Biochemist: Which surface of the target does this antibody Fv cover?

Structural biologist: It covers a helix, the loop that follows it and the neighbouring strands of a DUF504 domain-containing protein from Thermoprotei. The patch mixes charged and aromatic side chains.

Biochemist: Here is the target sequence: MRKGEIWNLINRIIWSDDKQSYFVIIVDRLEQSRERLISGNEIRKVHSNGLIELIDGGLIPIHRVIEIRYKDKILFTRKKSL

And here is the starting Fv: VH: EVQLQQSGPELVQPGASVKISCKTSGYTFTKYSIHWVKQSHGKSLEWIGGIKPGDDETSYKQSFKDKATLTVDKSSSTAYMELNSLTSEDSAVYYCATLPDRYWGQGTLVTVSA VL: DILLTQSPAILSVSPGERVSFSCRASQSILYDIHWFQQRINGSPRLLIEYADFLESGIPSRFSGSGSGTDFTLTINSVESEDIADYYCQQFWSGTATFGSGTKLEIK

The predicted pose of the binder on its target:
């Protein structure tokens, strides 16, 4: 399940000693569907209910995640490559 | 500059407990997890568990849940692993490491003698 | 638990040869394979992260590839200093597993 993959990768970031090399791309649910890039350094934890908690207290549902990268490597993506 | 300095070798009797320390330096202690790895002589690496110093969250390999206890002391930037009810099968070198395992301690030899 | 199967157990090669180490995961872990070198009496040393990202300070003769379940570490021209045990490791589901290792010998 894609939620399980995202949850696993976010936990990998949280346990990593190289958080600054990770990037999580989310979709803003506003009408323009803007992408937001989150550095691994901004992530505090991921909850069992599927919420990503940021260091500033922000909460992001896992289902908004569309891509996770380590440096230039795409570890997970929902984007279709054409 | 990141260093993980482990406590020295232990020679212990069967049935006893041992507590191994892993003193860290060169980074903010609560930023990274500490993981523990067992290596019996001539054998592969075996992950025991990990601990996040910021909130004391732990994760253990199932076979070690009743054998190992992971703790931290934030004031001394030191992680600990206690092994209980020692048997000869617990004789090994034990490592602490950060995850994704970039920084490793030097290892602590535990010898359980009959 | 996710099992990592390394093969072969022992590789015996001449200096300058190309060698490959295999690691197979019991389920898909995307790219969550990390490769380690351990020389005799040494601590493990990280070589490669996420299947193919060479760690800083590691010689360019080392490379990695693979995704999903099948992963490979390659040394394109073996040197005597590469005599060591090589391990793959994953941390996919919040618990880590190492493979059983492959010993590299020089003949």
């Amino acid at each position: 399940m894609r939620k399980g993959e995202i949850w696993n990768l976010i936990n990998r970031i949280i346990w990593s000693d190289d958080k600054q090399s990770y990037f999580v791309i989310i979709v803003d649910r506003l009408e323009q569907s803007r992408e937001r890039l989150i550095s691994g350094n901004e992530i505090r934890k991921v909850h069992s209910n599927g919420l990503i908690e940021l260091i500033d207290g922000g909460l992001i549902p896992i289902h908004r995640v569309i891509e996770i990268r380590y440096k230039d490597k795409i570890l997970f993506t929902r984007k279709k490559s054409l | 500059e990141v260093q993980l300095q482990q406590s020295g070798p232990e020679l212990v009797q069967p049935g006893a407990s041992v507590k191994i320390s892993c003193k860290t330096s060169g980074y903010t202690f609560t930023k990274y997890s500490i993981h523990w790895v067992k290596q019996s002589h001539g054998k592969s690496l075996e992950w025991i568990g990990g601990i996040k110093p910021g909130d004391d969250e732990t994760s253990y390999k199932q076979s070690f849940k009743d054998k190992a206890t992971l703790t931290v002391d934030k004031s001394s930037s030191t992680a600990y692993m206690e092994l209980n009810s020692l048997t000869s099968e617990d004789s090994a070198v034990y490592y602490c490491a950060t995850l994704p395992d970039r920084y490793w301690g030097q290892g602590t030899l535990v010898t359980v003698s009959a | 638990d996710i099992l990592l199967t390394q093969s072969p157990a022992i590789l015996s090669v001449s200096p300058g040869e190309r060698v490959s180490f295999s690691c197979r995961a019991s389920q898909s872990i995307l790219y969550d394979i990390h490769w380690f070198q351990q020389r005799i009496n040494g601590s493990p040393r990280l070589l490669i992260e996420y299947a193919d990202f060479l760690e800083s300070g590691i010689p360019s003769r080392f490379s990695g590839s693979g995704s999903g379940t099948d992963f490979t570490l390659t040394i394109n021209s073996v040197e005597s200093e590469d005599i060591a045990d090589y391990y793959c490791q994953q941390f996919w589901s919040g618990t880590a597993t190492f493979g059983s290792g492959t010993k590299l010998e020089i003949k």

Structural biologist: Every structure and every shift in binding here is computed, not measured. H: and L: mark the antibody's heavy and light chains, each numbered sequentially, and residues without a prefix belong to the target. Each variant is built on the best design so far, the current lead, and compared with it.

Biochemist: What does L:S93→I do? That serine in CDR-L3 only grazes N8.

Structural biologist: The swap is predicted to be neutral, so the starting design remains the current lead. Isoleucine also just brushes N8, which suggests that the extra hydrophobic bulk finds little to cover.

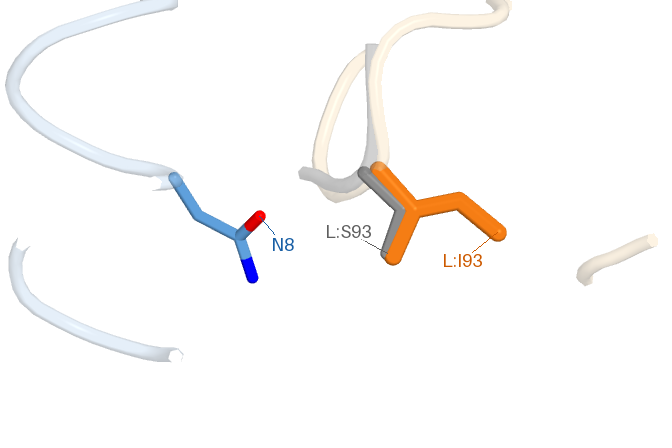
L:S93→I beside N8, with the old side chain in gray, the new one in orange and the target in blue. Only one of the repeated predictions is pictured each time, with dashes for its possible hydrogen bonds; only those that persist from model to model count as bonds in the text.

Biochemist: In CDR-L2, L:F53 lies against Y70, K71, D72 and K73. How does L:F53→I fare?

Structural biologist: It comes out far ahead in the prediction and becomes the current lead. Isoleucine keeps only the contacts with Y70 and K73. Nearby, the framework residue L:E49 gains a salt bridge to K71 and is no longer close to the like charge of D18. H:R102 gains a hydrogen bond to Y70, though it also ends up near the positive K71. Removing the bulky ring may let these polar groups pair more favorably overall.

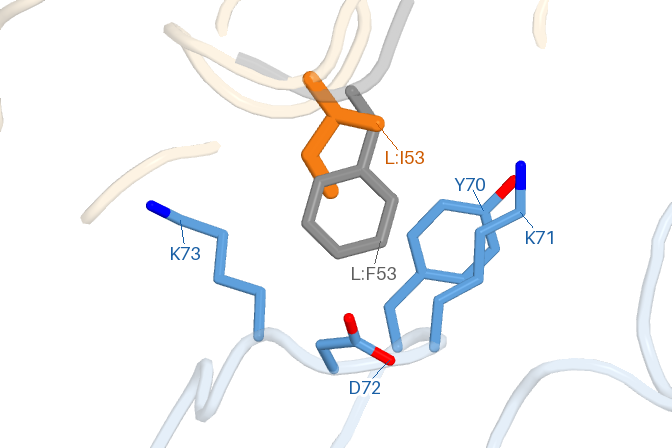
L:F53→I with target residues Y70, K71, D72 and K73.

Biochemist: And H:Y32→K? This CDR-H1 tyrosine rests on D17 and hydrogen-bonds to its backbone.

Structural biologist: That is predicted to strengthen binding, and it is carried forward. Lysine keeps both interactions, while H:P100 loses touch with D17, so the contacts alone don't explain the gain. A positive charge may suit the acidic D17 and D18 even without a salt bridge.

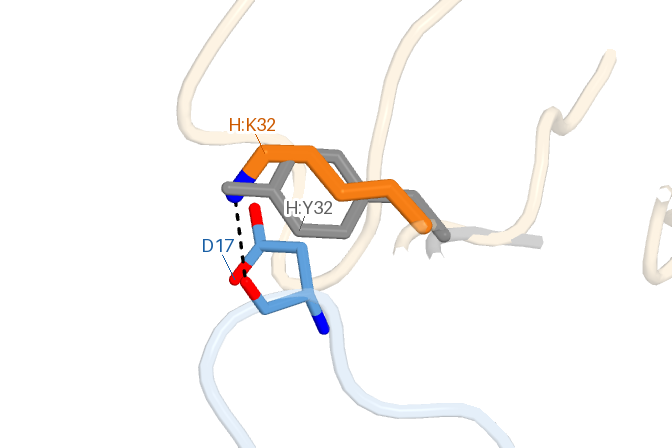
H:Y32→K next to the target's D17.

Biochemist: L:Y31, in CDR-L1, leans on K73 and L75. What happens with L:Y31→Q?

Structural biologist: The modelled interaction gets weaker, so tyrosine stays. Glutamine still meets K73 and hydrogen-bonds to it, and L:Y50 adds a backbone hydrogen bond there, but position 31 no longer reaches L75. The new polar bonds apparently cannot replace a broad ring lying over nonpolar atoms.

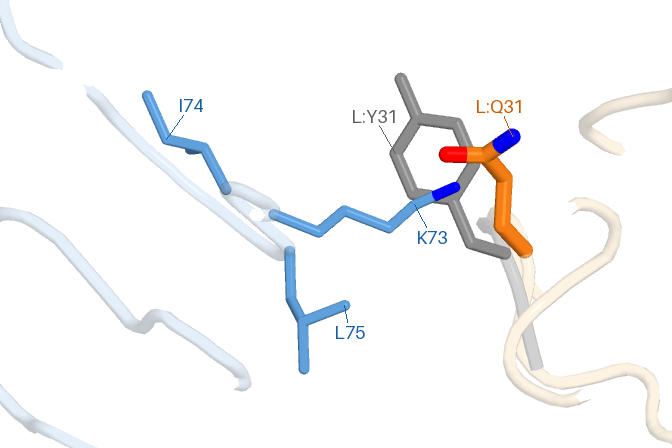
L:Y31→Q alongside K73, I74 and L75 of the target.

Biochemist: What about H:K31→S in CDR-H1, where the lysine's backbone hydrogen-bonds to K19?

Structural biologist: It is predicted to be harmless but no advance, and the current lead keeps lysine. Serine makes the same bond, as is reasonable for an interaction that uses the main chain and probably asks little of the side chain.

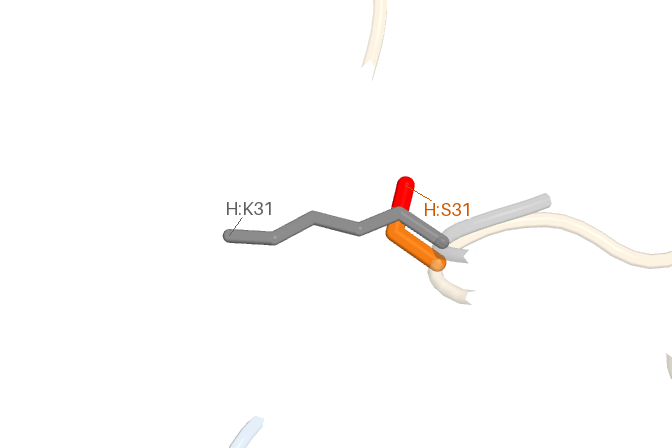
H:K31→S, with no target residue near enough to be drawn.

Biochemist: L:D52 in CDR-L2 forms a salt bridge with K73. Where does L:D52→Y land?

Structural biologist: Far behind in the prediction, so it is set aside. Tyrosine lies against K73 and hydrogen-bonds to it, but carries no charge. The likely lesson is that pairing with the lysine's positive tip matters more at this position than covering it.

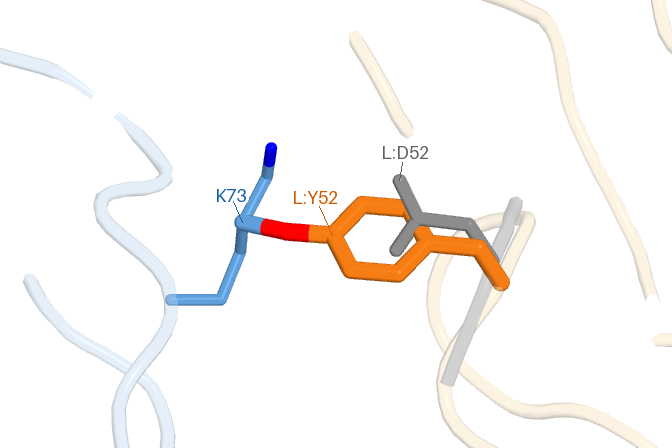
L:D52→Y beside the target's K73.

Biochemist: H:R102, in CDR-H3, makes salt bridges with D17 and D18, hydrogen-bonds to Y70 and sits near K71. What does H:R102→D do?

Structural biologist: It is predicted to be deleterious, and arginine is kept. Aspartate has no lasting contact with the target. The hydrogen bonds from H:K31 to K19 and from H:K32 to D17 also go, as does the packing of H:T98 against D17. A short, negative side chain presumably has neither the reach nor the charge for this acidic loop.

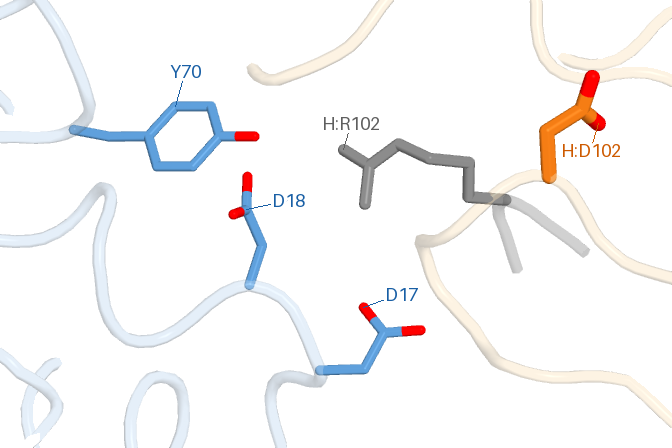
H:R102→D with target residues D17, D18 and Y70.

Biochemist: Back at the tyrosine covering K73 and L75, how does L:Y31→L compare?

Structural biologist: This variant comes out behind in the prediction and is dropped. Leucine touches both of the same residues, so no missing partner accounts for it. Taken with the glutamine result, it suggests that the size and flat shape of the ring matter beyond hydrophobicity alone.

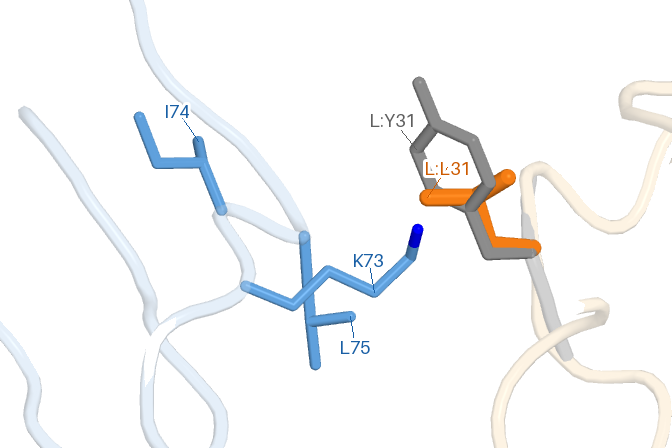
L:Y31→L near the target's K73, I74 and L75.

Biochemist: H:D101 in CDR-H3 has no consistent contact with the target. What comes of H:D101→G?

Structural biologist: The modelled interaction gets stronger, making this the current lead. Glycine itself only skims D17, but H:L99 now nestles against R12 and W15, and H:R102 adds a backbone hydrogen bond to D17. Glycine's backbone freedom may let the loop settle closer, and removing a negative charge near D17 and D18 could also help. This swap cannot separate the two effects.

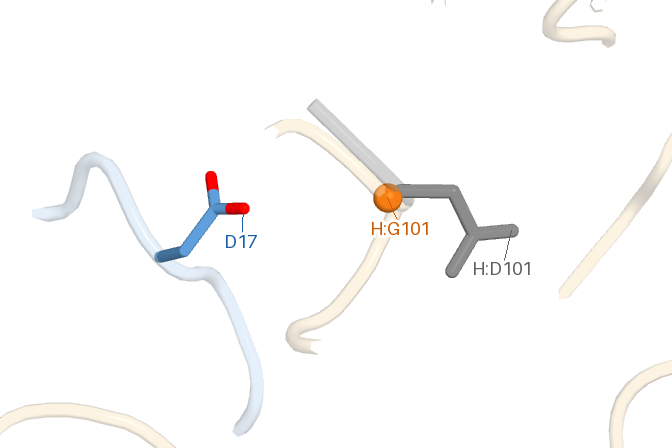
H:D101→G next to target residue D17.

Biochemist: So H:R102 now has that backbone bond as well as its salt bridges to D17 and D18 and its bond to Y70. What about H:R102→N?

Structural biologist: It is predicted to weaken binding, so the current lead stands. Asparagine scarcely reaches D17, H:L99 loses R12 and W15, and L:W92 loses a backbone hydrogen bond to N8. Since both a neutral and an acidic replacement fall behind, the cost probably lies in losing arginine's long, positive side chain.

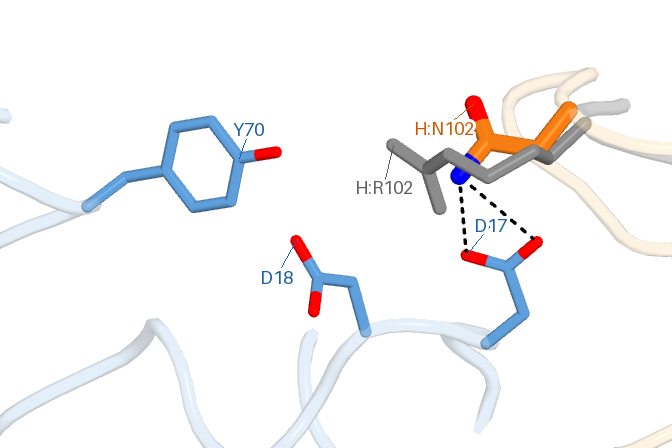
H:R102→N shown with D17, D18 and Y70 of the target.

Biochemist: H:S33 in CDR-H1 sits against W15 and hydrogen-bonds to its backbone. How does H:S33→D turn out?

Structural biologist: It is predicted to be very harmful and is not kept. Aspartate still touches W15 and even forms a salt bridge with K19, but the bond to the W15 backbone disappears, along with the one from H:K31 to K19. H:K52 trades its packing against I14 for a hydrogen bond to that residue's backbone. A serine hydroxyl can donate a hydrogen bond and a charged carboxylate cannot, which may be the problem.

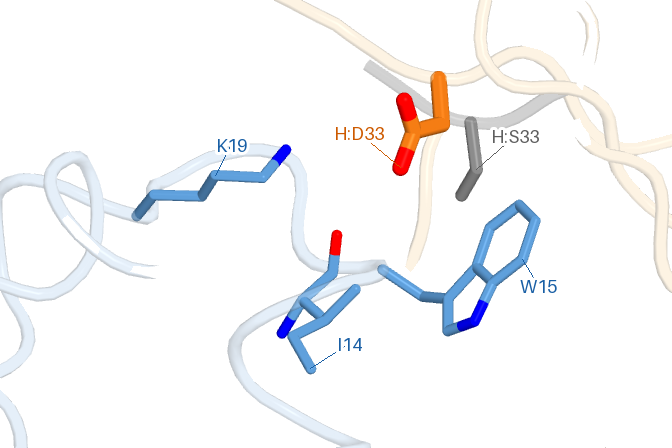
H:S33→D among target residues I14, W15 and K19.

Biochemist: And H:S33→R, at that same serine beside W15?

Structural biologist: The modelled interaction gets much weaker, so serine stays. Arginine touches W15 but bonds to the backbone of I14 instead, and brings its positive charge close to K19. Contacts from H:K31 to K19, H:K52 to I14 and H:L99 to R12 are lost. With both charges faring badly, the site seems to need a small side chain that can bond to the W15 backbone.

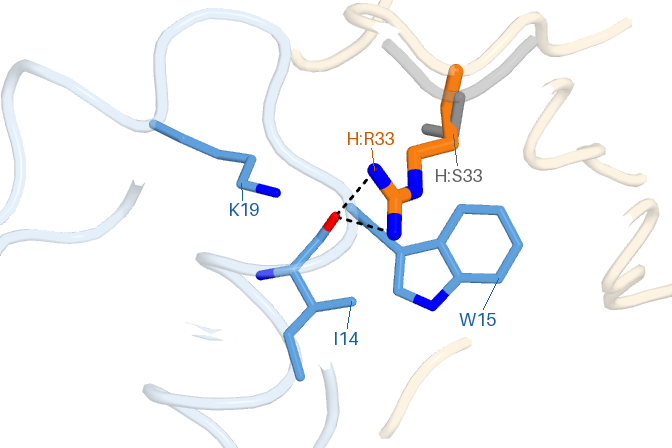
H:S33→R with the target's I14, W15 and K19.

Biochemist: In CDR-L1, L:D32 has a salt bridge to R12. What follows from L:D32→S?

Structural biologist: The swap is predicted to weaken binding greatly, and aspartate remains. Serine makes only glancing contact with R12, while H:L99 comes away from R12 and W15, and H:K52 from I14. The salt bridge may both attract the arginine and hold it where the heavy chain can fit around it.

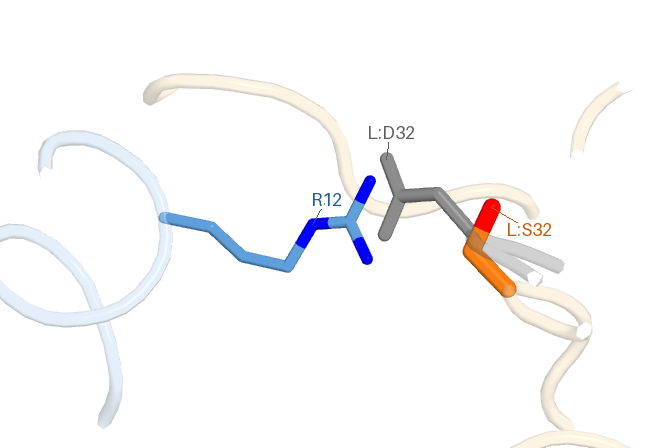
L:D32→S beside target residue R12.

Biochemist: H:Y103 in CDR-H3 is only just in touch with D17. What is the effect of H:Y103→F?

Structural biologist: It comes out about level in the prediction, leaving the current lead unchanged. Phenylalanine has the same marginal contact, so the tyrosine hydroxyl appears to contribute little.

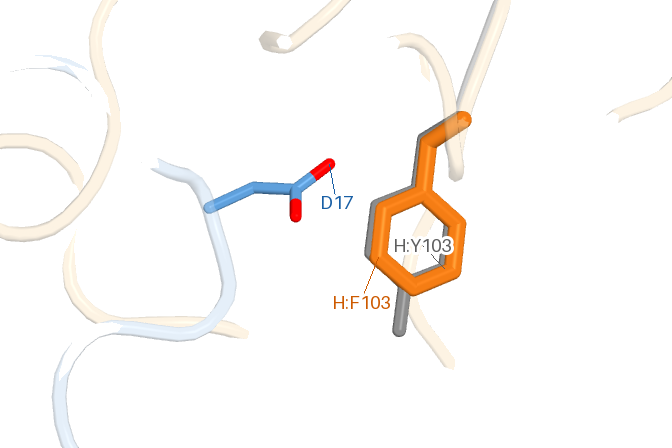
H:Y103→F near the target's D17.

Biochemist: L:Y50 in CDR-L2 hydrogen-bonds to Y22 and is tucked against Y22, Y70, K73 and L75. How about L:Y50→P?

Structural biologist: That is predicted to be harmful, so tyrosine is retained. Proline keeps Y70 and L75 but loses Y22 and K73. L:E49 gains a salt bridge to R12 while nearing the like charge of D17, and H:L99 loses R12 and W15. Proline has no hydroxyl, is probably too short to span this patch and may also distort the loop.

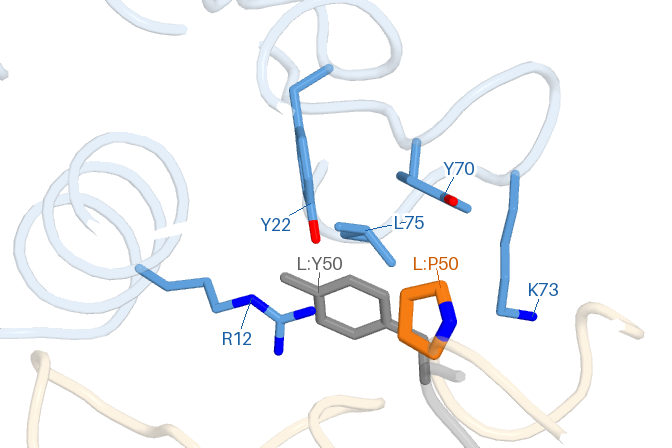
L:Y50→P with target residues R12, Y22, Y70, K73 and L75.

Biochemist: Which design is best overall?

Structural biologist: The one carrying L:F53→I + H:Y32→K + H:D101→G. It comes out far ahead of the start in the prediction, and its interface is modelled with confidence.

Its sequence is: VH: EVQLQQSGPELVQPGASVKISCKTSGYTFTKKSIHWVKQSHGKSLEWIGGIKPGDDETSYKQSFKDKATLTVDKSSSTAYMELNSLTSEDSAVYYCATLPGRYWGQGTLVTVSA VL: DILLTQSPAILSVSPGERVSFSCRASQSILYDIHWFQQRINGSPRLLIEYADILESGIPSRFSGSGSGTDFTLTINSVESEDIADYYCQQFWSGTATFGSGTKLEIK

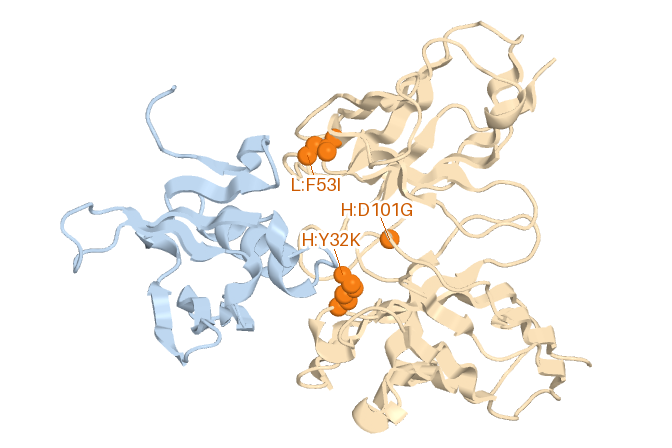
The whole final complex, with the target in pale blue, the binder in pale orange and the side chains that differ from the start as orange spheres.

Biochemist: So what does this target want from a binder?

Structural biologist: The predictions favor matched charges: aspartate at L:32 for R12, aspartate at L:52 for K73, and arginine at H:102 for D17 and D18, with lysine nearby at H:32. They favor a small hydroxyl at H:33 for the backbone of W15, a residue also flanked by H:H35, H:K52, H:L99 and L:F91, although no swap tests those four. Over the strands they prefer tyrosines at L:31 and L:50, but isoleucine to phenylalanine at L:53. Glycine is preferred to aspartate at H:101, while L:93, H:31 and H:103 each tolerate the swap tried.

They disfavor removing those charge pairs, placing aspartate or arginine at H:33, and shrinking either of those light-chain tyrosines, even when the replacement brings a new hydrogen bond or salt bridge.